Target, a DUF2524 family protein from Gracilibacillus: MTTRESLEHLLAEGNQIIEQAEEQLQMSNRNHFHMNEDYTNAHLELEQLSEDIDRMMRSANHQQKEQLHRFQLVVREKLNDMILDEVDVTRFE

Starting nanobody, numbered sequentially along the chain: QVQLVESGGGMVQPGGSLRLSCAASGFTFSLYRMSWVRRAPGKGPEWVSTIKTASGATSYADSVKGRFTISRDNAKNTLYLQMNSLKPEDTALYYCTAKGVLWDSSGYSIEEYWGQGTQVTVSS

Predicted complex (target, then binder):
């Protein structure tokens, strides 16, 4: 059973993880992308967040599922861009 | 079925302009990273420009920076390349490409699609 407190904590922590990913994506948007520890950590935390959202959704009620679903869409949008940035760098290195 | 159809190529004098279009179908256009790649006679493929998904961030090869502008219209599923101040070295077959992440139960995979290209010829 998903509690209000656990959902609020996930969303708050998740927003910080998304902000970190957005900062790394903005740096990647500057001309020449160079993968570093900060980028890799943001990506891994975002992947973990995606899994945590899926786990919480299994015990969520209808309203909570809608919140978690919308949040997952944002997370996956950032993941898509990070994955694609990494693929492009790997192909040219 | 996925389709990318380029148009707008043609013959133009040095200093001229052309606008290329790429009509897309068969996938969720707004979720795909779109690029222009060109192949000049006797040469391998050369990346020209990329426009990212929702952020709309753009990037360009040094050889075209300041002369070419990439854009997209997600409502029309169309990618554009405005080419100004064209030079003979811009002569090439211009391809539209789409790259995206497909999520499934086992993870994700990268999907990449190419159009057939549209010819751009710059000569006196």
């Amino acid at each position: 059973m998903t509690t209000r407190e656990s959902l609020e904590h996930l969303l708050a922590e998740g927003n910080q993880i998304i902000e970190q990913a957005e900062e790394q994506l903005q740096m990647s948007n500057r001309n020449h992308f160079h993968m570093n520890e900060d980028y890799t950590n943001a990506h891994l935390e975002l992947e973990q967040l995606s899994e945590d959202i899926d786990r919480m959704m299994r015990s969520a009620n209808h309203q909570q599922k809608e919140q978690l679903h919308r949040f997952q869409l944002v997370v996956r949008e950032k993941l898509n861009d990070m994955i694609l940035d990494e693929v492009d760098v790997t192909r040219f290195e | 079925q996925v389709q990318l159809v380029e148009s707008g190529g043609g013959m133009v004098q040095p200093g001229g302009s052309l606008r290329l279009s790429c009509a897309a179908s068969g996938f969720t256009f707004s979720l795909y990273r779109m690029s222009w790649v060109r192949r000049a006679p006797g040469k391998g493929p050369e990346w020209v420009s990329t426009i990212k998904t929702a952020s709309g961030a753009t990037s360009y090869a040094d050889s075209v920076k300041g002369r070419f502008t990439i854009s997209r219209d997600n409502a029309k599923n169309t990618l554009y390349l405005q080419m100004n101040s064209l030079k003979p070295e811009d002569t090439a077959l211009y391809y539209c490409t789409a790259k995206g992440v497909l999520w499934d139960s086992s993870g994700y995979s990268i999907e990449e699609y190419w159009g057939q290209g549209t010819q751009v010829t710059v000569s006196s």

Every structure and binding outcome here comes from computation, not from experiment.

## Variant 1: R33Q/E112F

The binder's R33, in CDR1, forms salt bridges with target D81, D85 and D88, hydrogen-bonds to the D81 backbone and rests against L84. Binder E112, in CDR3, has no steady partner. What happens when they become glutamine and phenylalanine?

Prediction: The variant ranks lower, and the starting design remains the baseline. No reliable bound structure emerges. Removing a positive charge from an acidic patch is the likely cause, though the two changes are not separated.

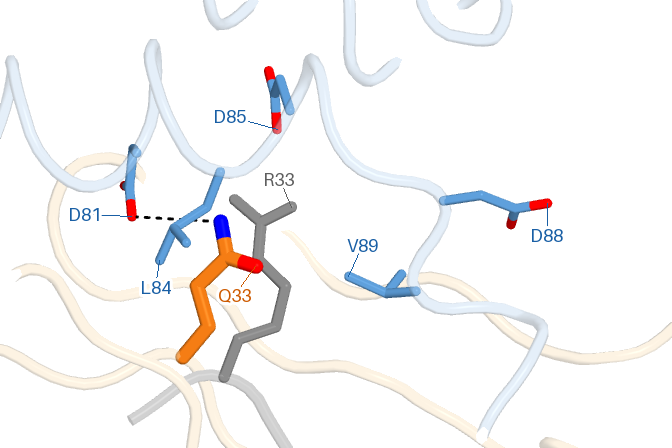
R33Q near target D81, L84, D85 and D88, with the old side chain gray, the new one orange and target residues blue. Here and below, any dashes link polar atoms that lie close in one sampled model; the discussion ignores those that don't recur across predictions.

## Variant 2: T53R/G100P

In CDR2, T53 hydrogen-bonds to target D81, while G100 in CDR3 only grazes target L84. How do arginine and proline fare in their places?

Prediction: Binding is predicted to be far weaker, and the binder cannot be placed with confidence. Arginine may be too long for threonine's niche, or proline may distort CDR3 by restricting its backbone.

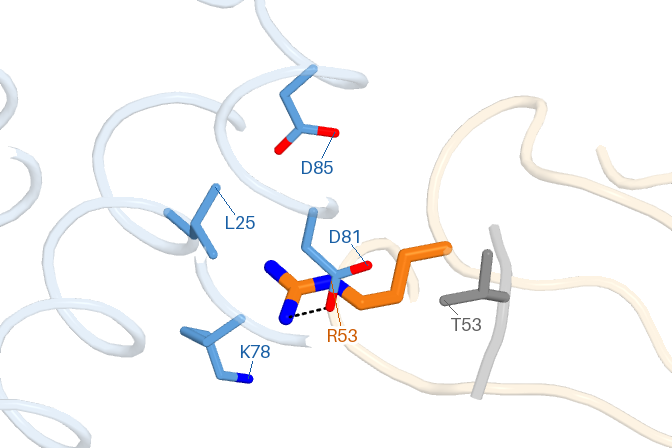
T53R with target L25, K78, D81 and D85.

## Variant 3: E112L

Binder E112 makes no lasting contact with the target. Does it matter if this acid becomes a nonpolar leucine?

Prediction: The variant ranks about the same and is not kept. Leucine finds no steady partner either, which suggests that the position contributes little in this baseline.

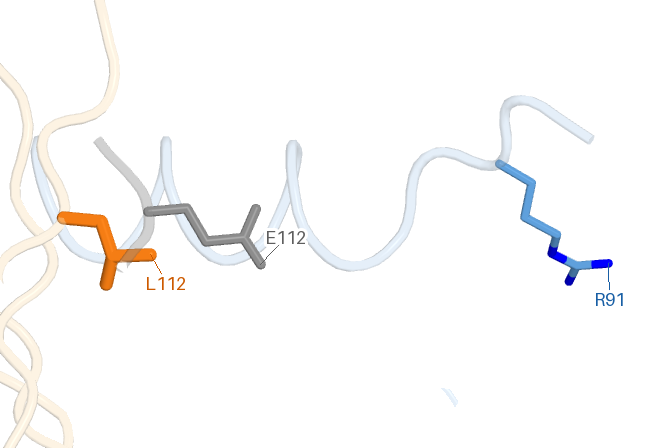
E112L with target R91.

## Variant 4: K52N/Y108L

K52 in CDR2 lies against target N29, hydrogen-bonds to it and forms a salt bridge with D85. Y108 in CDR3 leans on target I83. What follows from shortening both side chains?

Prediction: Predicted binding is essentially unchanged, and the baseline stays. Binder N52 meets target D81, and L108 only brushes target I83. Binder R33 loses its salt bridge to target D81, but T53 gains contact with that residue and a hydrogen bond to the target's E77 backbone, while A54 reaches target K78. These gains may offset the losses.

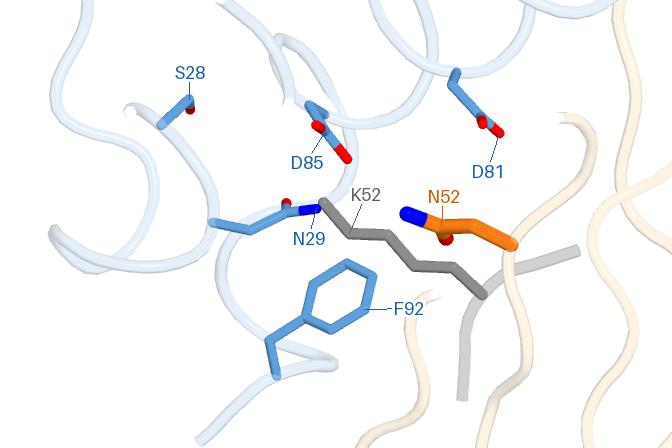
K52N among target S28, N29, D81 and D85.

## Variant 5: S55V

S55 in CDR2 sits just within reach of target N29 and D81. What does a branched, nonpolar valine do here?

Prediction: The ranking hardly moves, so serine stays. Valine makes no steady contact, and the faint contacts it replaces probably add little to this baseline.

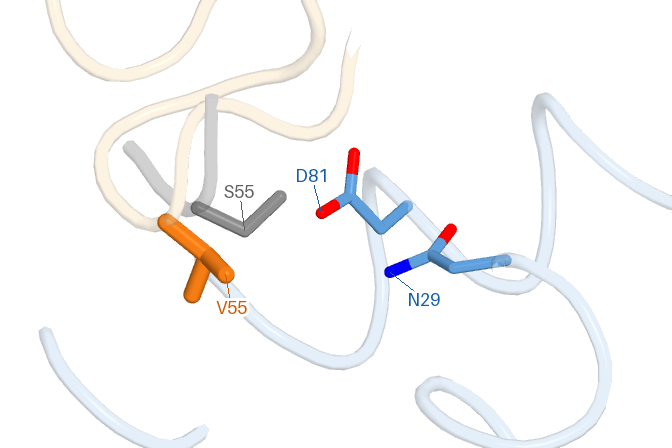
S55V with target N29 and D81.

## Variant 6: K52N/S55M

Binder K52 engages target N29 and D85, while S55 lightly touches target N29 and D81. What if asparagine at 52 is now paired with methionine at 55?

Prediction: This variant is expected to be a weaker binder, with no dependable placement on the target. K52N is tolerated in variant 4, so the trouble may lie in methionine's length or in altering two nearby CDR2 residues together.

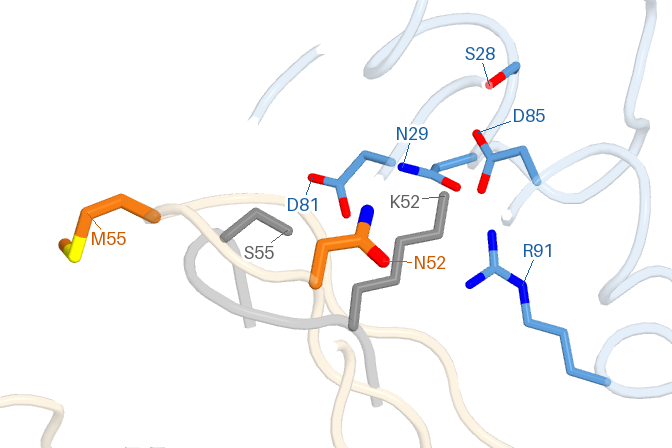
K52N/S55M near target S28, N29, D81 and D85.

## Variant 7: A57M/K99R

A57 in CDR2 touches target N29. K99 in CDR3 contacts target L84 and pairs with D88, but sits near the target's positive R91. How do the larger methionine and arginine compare?

Prediction: The variant ranks level with the baseline and is set aside. M57 still touches target N29, and R99 keeps the bridge to target D88 while trading contact with L84 for R91. CDR2 gains contacts with target E77, K78 and D81. The like charges remain close, so the electrostatic balance is probably similar.

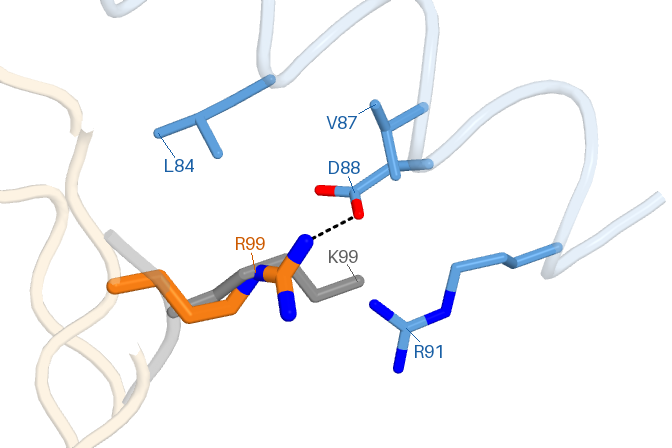
K99R beside target L84, V87, D88 and R91.

## Variant 8: R33H/A57Q

Binder R33 spans the target's acidic D81, D85 and D88, and A57 rests on target N29. What comes of histidine at 33 and glutamine at 57?

Prediction: Predicted binding is weaker, and the bound arrangement is uncertain. Histidine is shorter than arginine and mostly uncharged at neutral pH, so it probably serves the aspartates poorly. A cost from A57Q cannot be excluded.

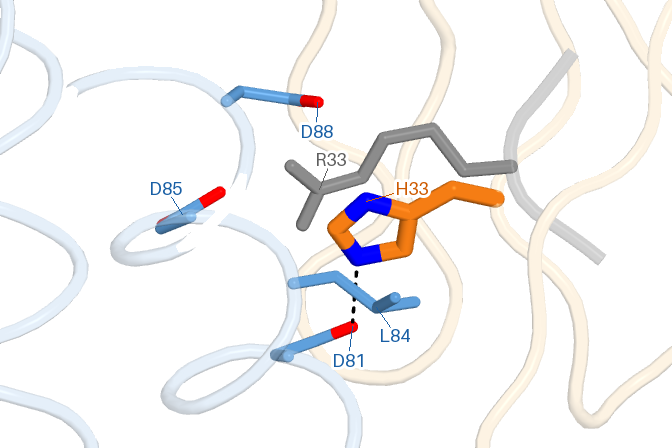
R33H with target D81, L84, D85 and D88.

## Variant 9: V101Y/I110D

In CDR3, V101 nestles against target N80, I83 and L84, and I110 against target L84 and V87. How does this surface receive tyrosine and aspartate?

Prediction: The variant ranks far lower and yields no trustworthy complex. Tyrosine may crowd the target helix, while aspartate would bring a charge against nonpolar side chains that cannot make up for its lost water. Either could explain the drop.

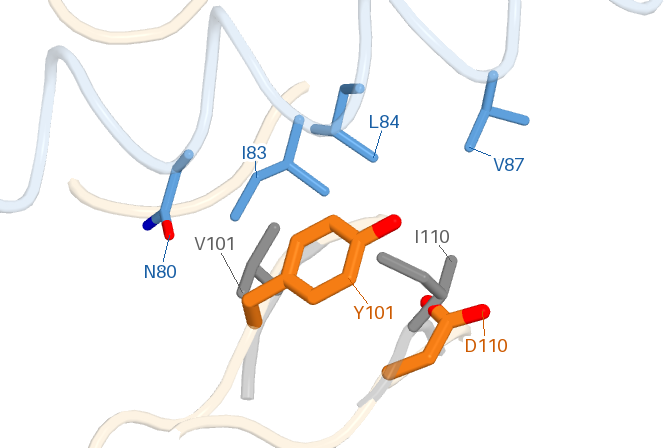
V101Y/I110D near target N80, I83, L84 and V87.

## Variant 10: V101I

Consider binder V101 alone, on target N80, I83 and L84. What is the extra carbon of isoleucine worth?

Prediction: Predicted binding stays about the same, and valine is retained. Isoleucine touches the same target residues, so the site seems to accept a slightly larger aliphatic group without rewarding it.

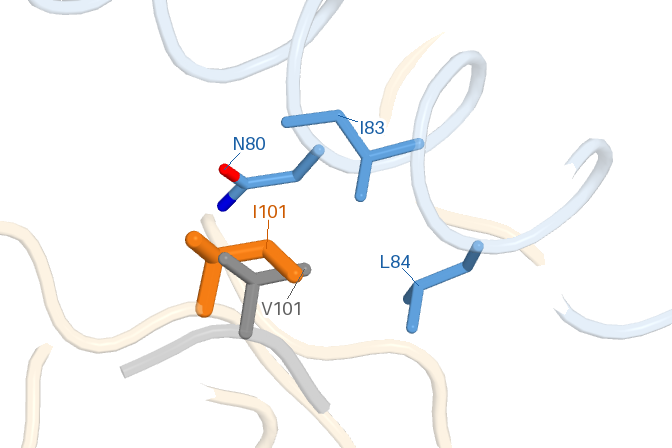
V101I against target N80, I83 and L84.

## Variant 11: S55A

Binder S55 makes only glancing contact with target N29 and D81. What happens when its hydroxyl is removed?

Prediction: The variant ranks alongside the baseline, which stays in place. Alanine just grazes target E22. As with valine, the result suggests that this baseline does not depend on the hydroxyl.

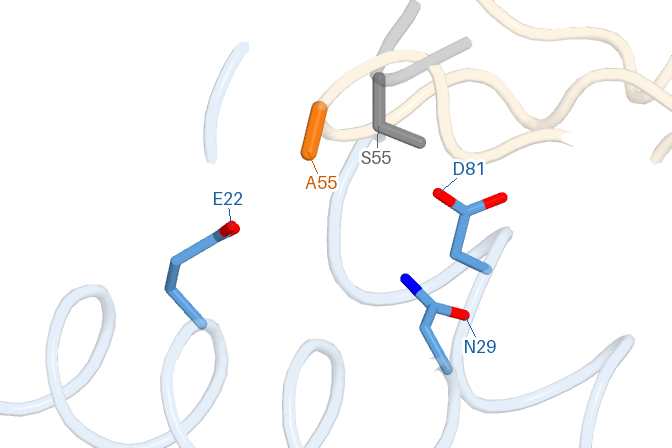
S55A with target E22, N29 and D81.

## Variant 12: K99E

Binder K99 rests on target L84, attracted by the target's D88 and close to its like-charged R91. What does reversing the charge do?

Prediction: The ranking is much the same, and the change is not adopted. E99 keeps contact with target L84 but loses the D88 bridge. Binder R33 lets go of target D81, while CDR2 gains contacts with target E77, K78 and D81. With both an acid and a base nearby, position 99 may have little preference for either charge.

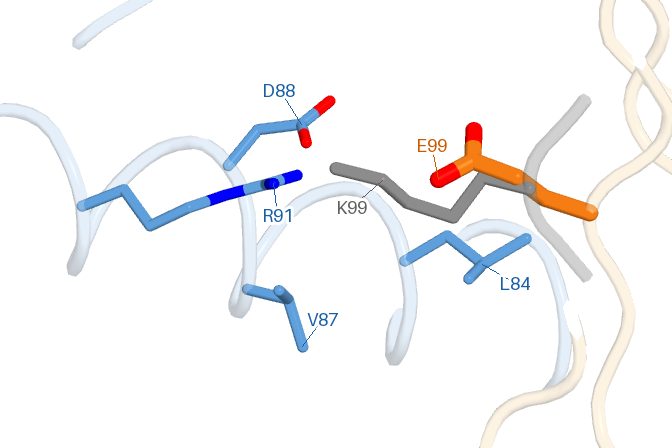
K99E beside target L84, V87, D88 and R91.

## Variant 13: Y108H

The ring of binder Y108 lies on target I83. How does histidine's smaller, polar ring compare?

Prediction: The variant is expected to bind about as well, and tyrosine stays. Histidine preserves the contact with target I83, suggesting that this spot does not specifically require tyrosine.

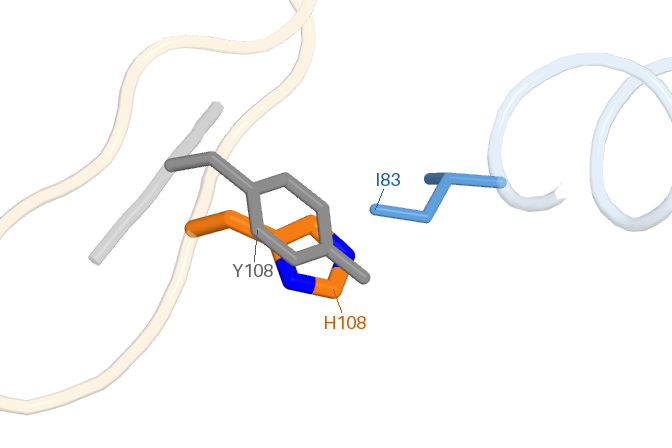
Y108H next to target I83.

## Variant 14: V101W

Binder V101 meets the target helix at N80, I83 and L84. What if tryptophan, with its broad double ring, takes that position?

Prediction: It ranks lower, and no convincing bound arrangement is found. Since isoleucine is tolerated and the variant containing tyrosine also drops, the space probably suits a compact aliphatic side chain better than a large aromatic one.

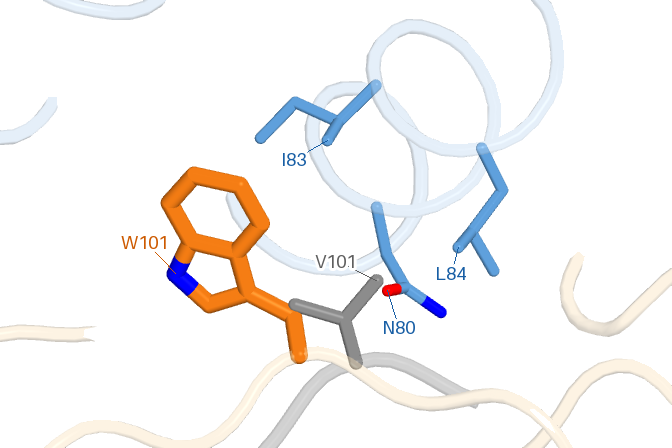
V101W with target N80, I83 and L84.

## Variant 15: R33I/K52T

Binder R33 and K52 both pair with target D85. The arginine also bridges to target D81 and D88, and the lysine hydrogen-bonds to target N29. What results from isoleucine and threonine here?

Prediction: This is expected to be a far weaker binder, and its position on the target is unresolved. Losing both positive charges plausibly leaves the target's aspartates without partners, though each change's share is unknown.

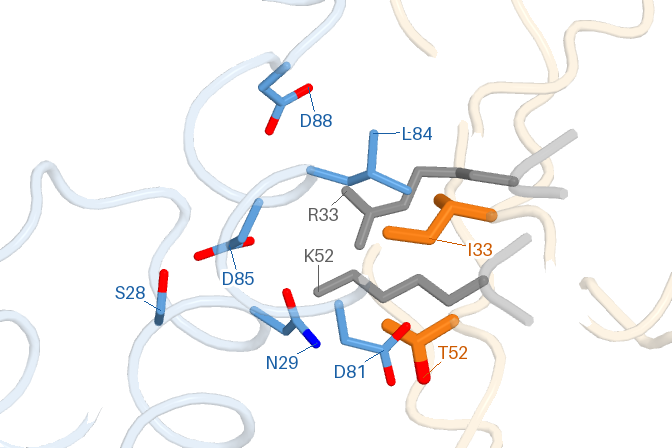
R33I/K52T near target N29, D81, L84, D85 and D88.

## Variant 16: K52Q/W103V

W103 in CDR3 covers target R76, L79 and I83 and hydrogen-bonds to N80, while binder K52 holds target N29 and D85. How does the design respond to glutamine at 52 and valine at 103?

Prediction: Predicted binding weakens, with no reliable complex to inspect. Valine has neither tryptophan's reach nor its ring hydrogen-bond donor. That is a plausible cause, since variant 4 tolerates losing the lysine, but glutamine may also contribute.

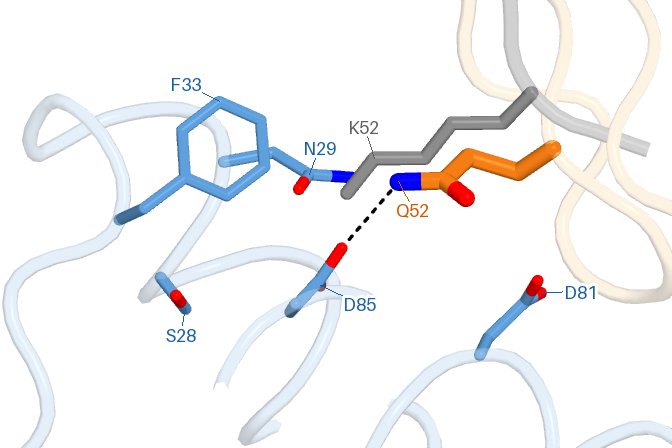
K52Q among target S28, N29, D81 and D85.

## Variant 17: A54F

A54 in CDR2 touches target E77 and has only a methyl group for a side chain. What happens when a phenyl ring is added?

Prediction: The variant ranks far higher, and A54F is carried forward in a new baseline. F54 still lies against target E77. Binder R33 gains a hydrogen bond to the target's L84 backbone and packing with D85, and I110 gains target I83, although binder K99 and I110 both lose target L84. The ring may cover more of the glutamate's nonpolar stem and settle the binder differently along the helix.

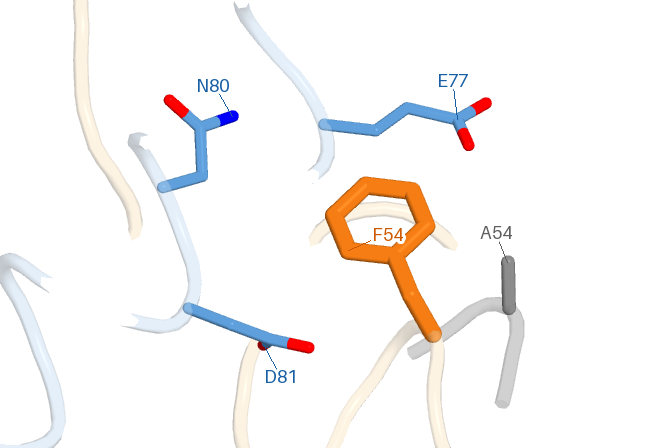
A54F beside target E77, N80 and D81.

## Variant 18: R33K/Y108F

Binder R33 now hydrogen-bonds to the backbone of target D81 and L84, besides bridging to D81, D85 and D88. Y108 still rests on target I83. What do two conservative changes, to lysine and phenylalanine, bring?

Prediction: Predicted binding is far weaker than for the A54F baseline, and no confident placement emerges. Position 108 accepts other residues in earlier variants, so suspicion falls on R33K, although it is not isolated. Lysine keeps the charge but lacks the flat guanidinium group that lets arginine bond in several directions.

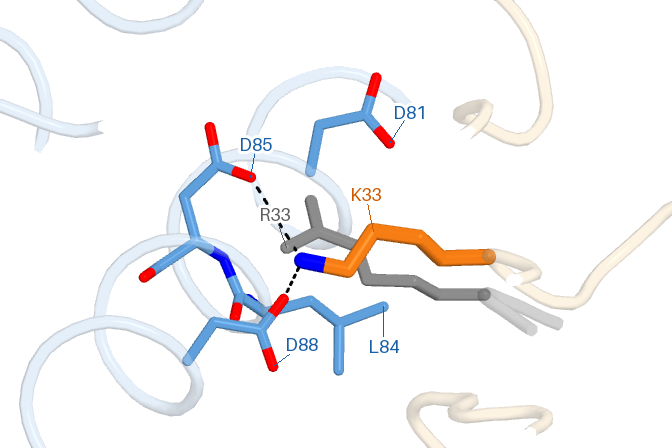
R33K with target D81, L84, D85 and D88.

## Variant 19: A57G/K99I

Binder A57 contacts target N29. K99 now touches target V87 and pairs with D88, still near the target's R91. What follows from glycine at 57 and isoleucine at 99?

Prediction: The variant is expected to be a stronger binder, and both changes join the baseline. G57 only skims target N29, while I99 fits against target L84 and R91. Binder S35 gains contact with target F92, S55 forms hydrogen bonds with target D81, and I110 loses target I83. Isoleucine may replace charge repulsion with packing, and glycine may let CDR2 adjust, but neither can be credited alone.

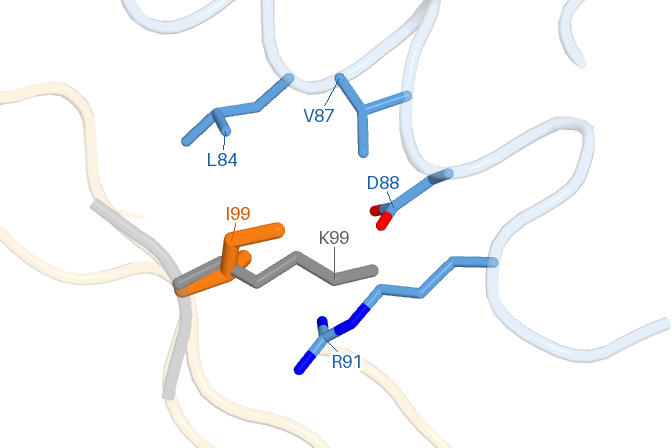
K99I beside target L84, V87, D88 and R91.

## What this target wants

The best design overall carries A54F/A57G/K99I and ranks far higher than the start, with a moderately confident predicted interface.

Its sequence is: QVQLVESGGGMVQPGGSLRLSCAASGFTFSLYRMSWVRRAPGKGPEWVSTIKTFSGGTSYADSVKGRFTISRDNAKNTLYLQMNSLKPEDTALYYCTAIGVLWDSSGYSIEEYWGQGTQVTVSS

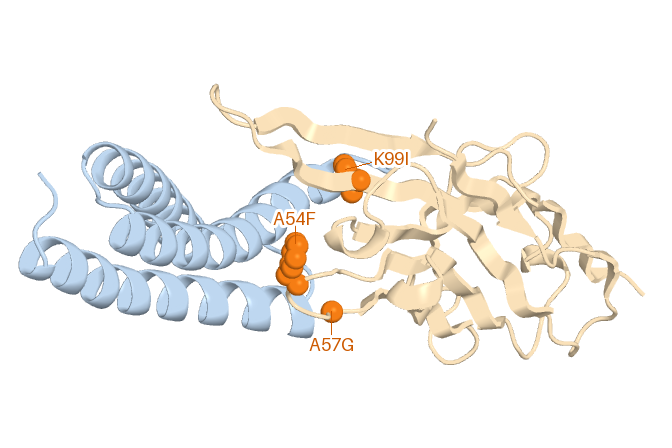
The whole final complex, with the target pale blue, the binder pale orange and the side chains that differ from the start as orange spheres.

The predictions favor arginine at binder position 33, facing target D81, D85 and D88. Every variant replacing it ranks lower, even with lysine, though each also carries a second change. In CDR2, phenylalanine at 54 gives the clearest gain and, in the final model, lies across target E77, N80 and D81. Nearby, binder K52 and S55 supply polar contacts to target N29, D81 and D85, although both appear replaceable in the starting design.

In CDR3, the predictions favor valine or isoleucine at 101, against target N80, I83 and L84, with tryptophan kept at 103 beside it. Isoleucine at 99 is favored together with glycine at 57, while position 108 seems permissive. The final model also sets binder S35, V37, W47, T97 and W114 around target F92 and pairs binder E112 with target R91, contacts that no variant of this design tests.

The changes to avoid, on these predictions, are large aromatics at 101 and loss of the arginine facing the acidic patch. T53R/G100P, K52N/S55M, V101Y/I110D and K52Q/W103V are also disfavored, though only as pairs.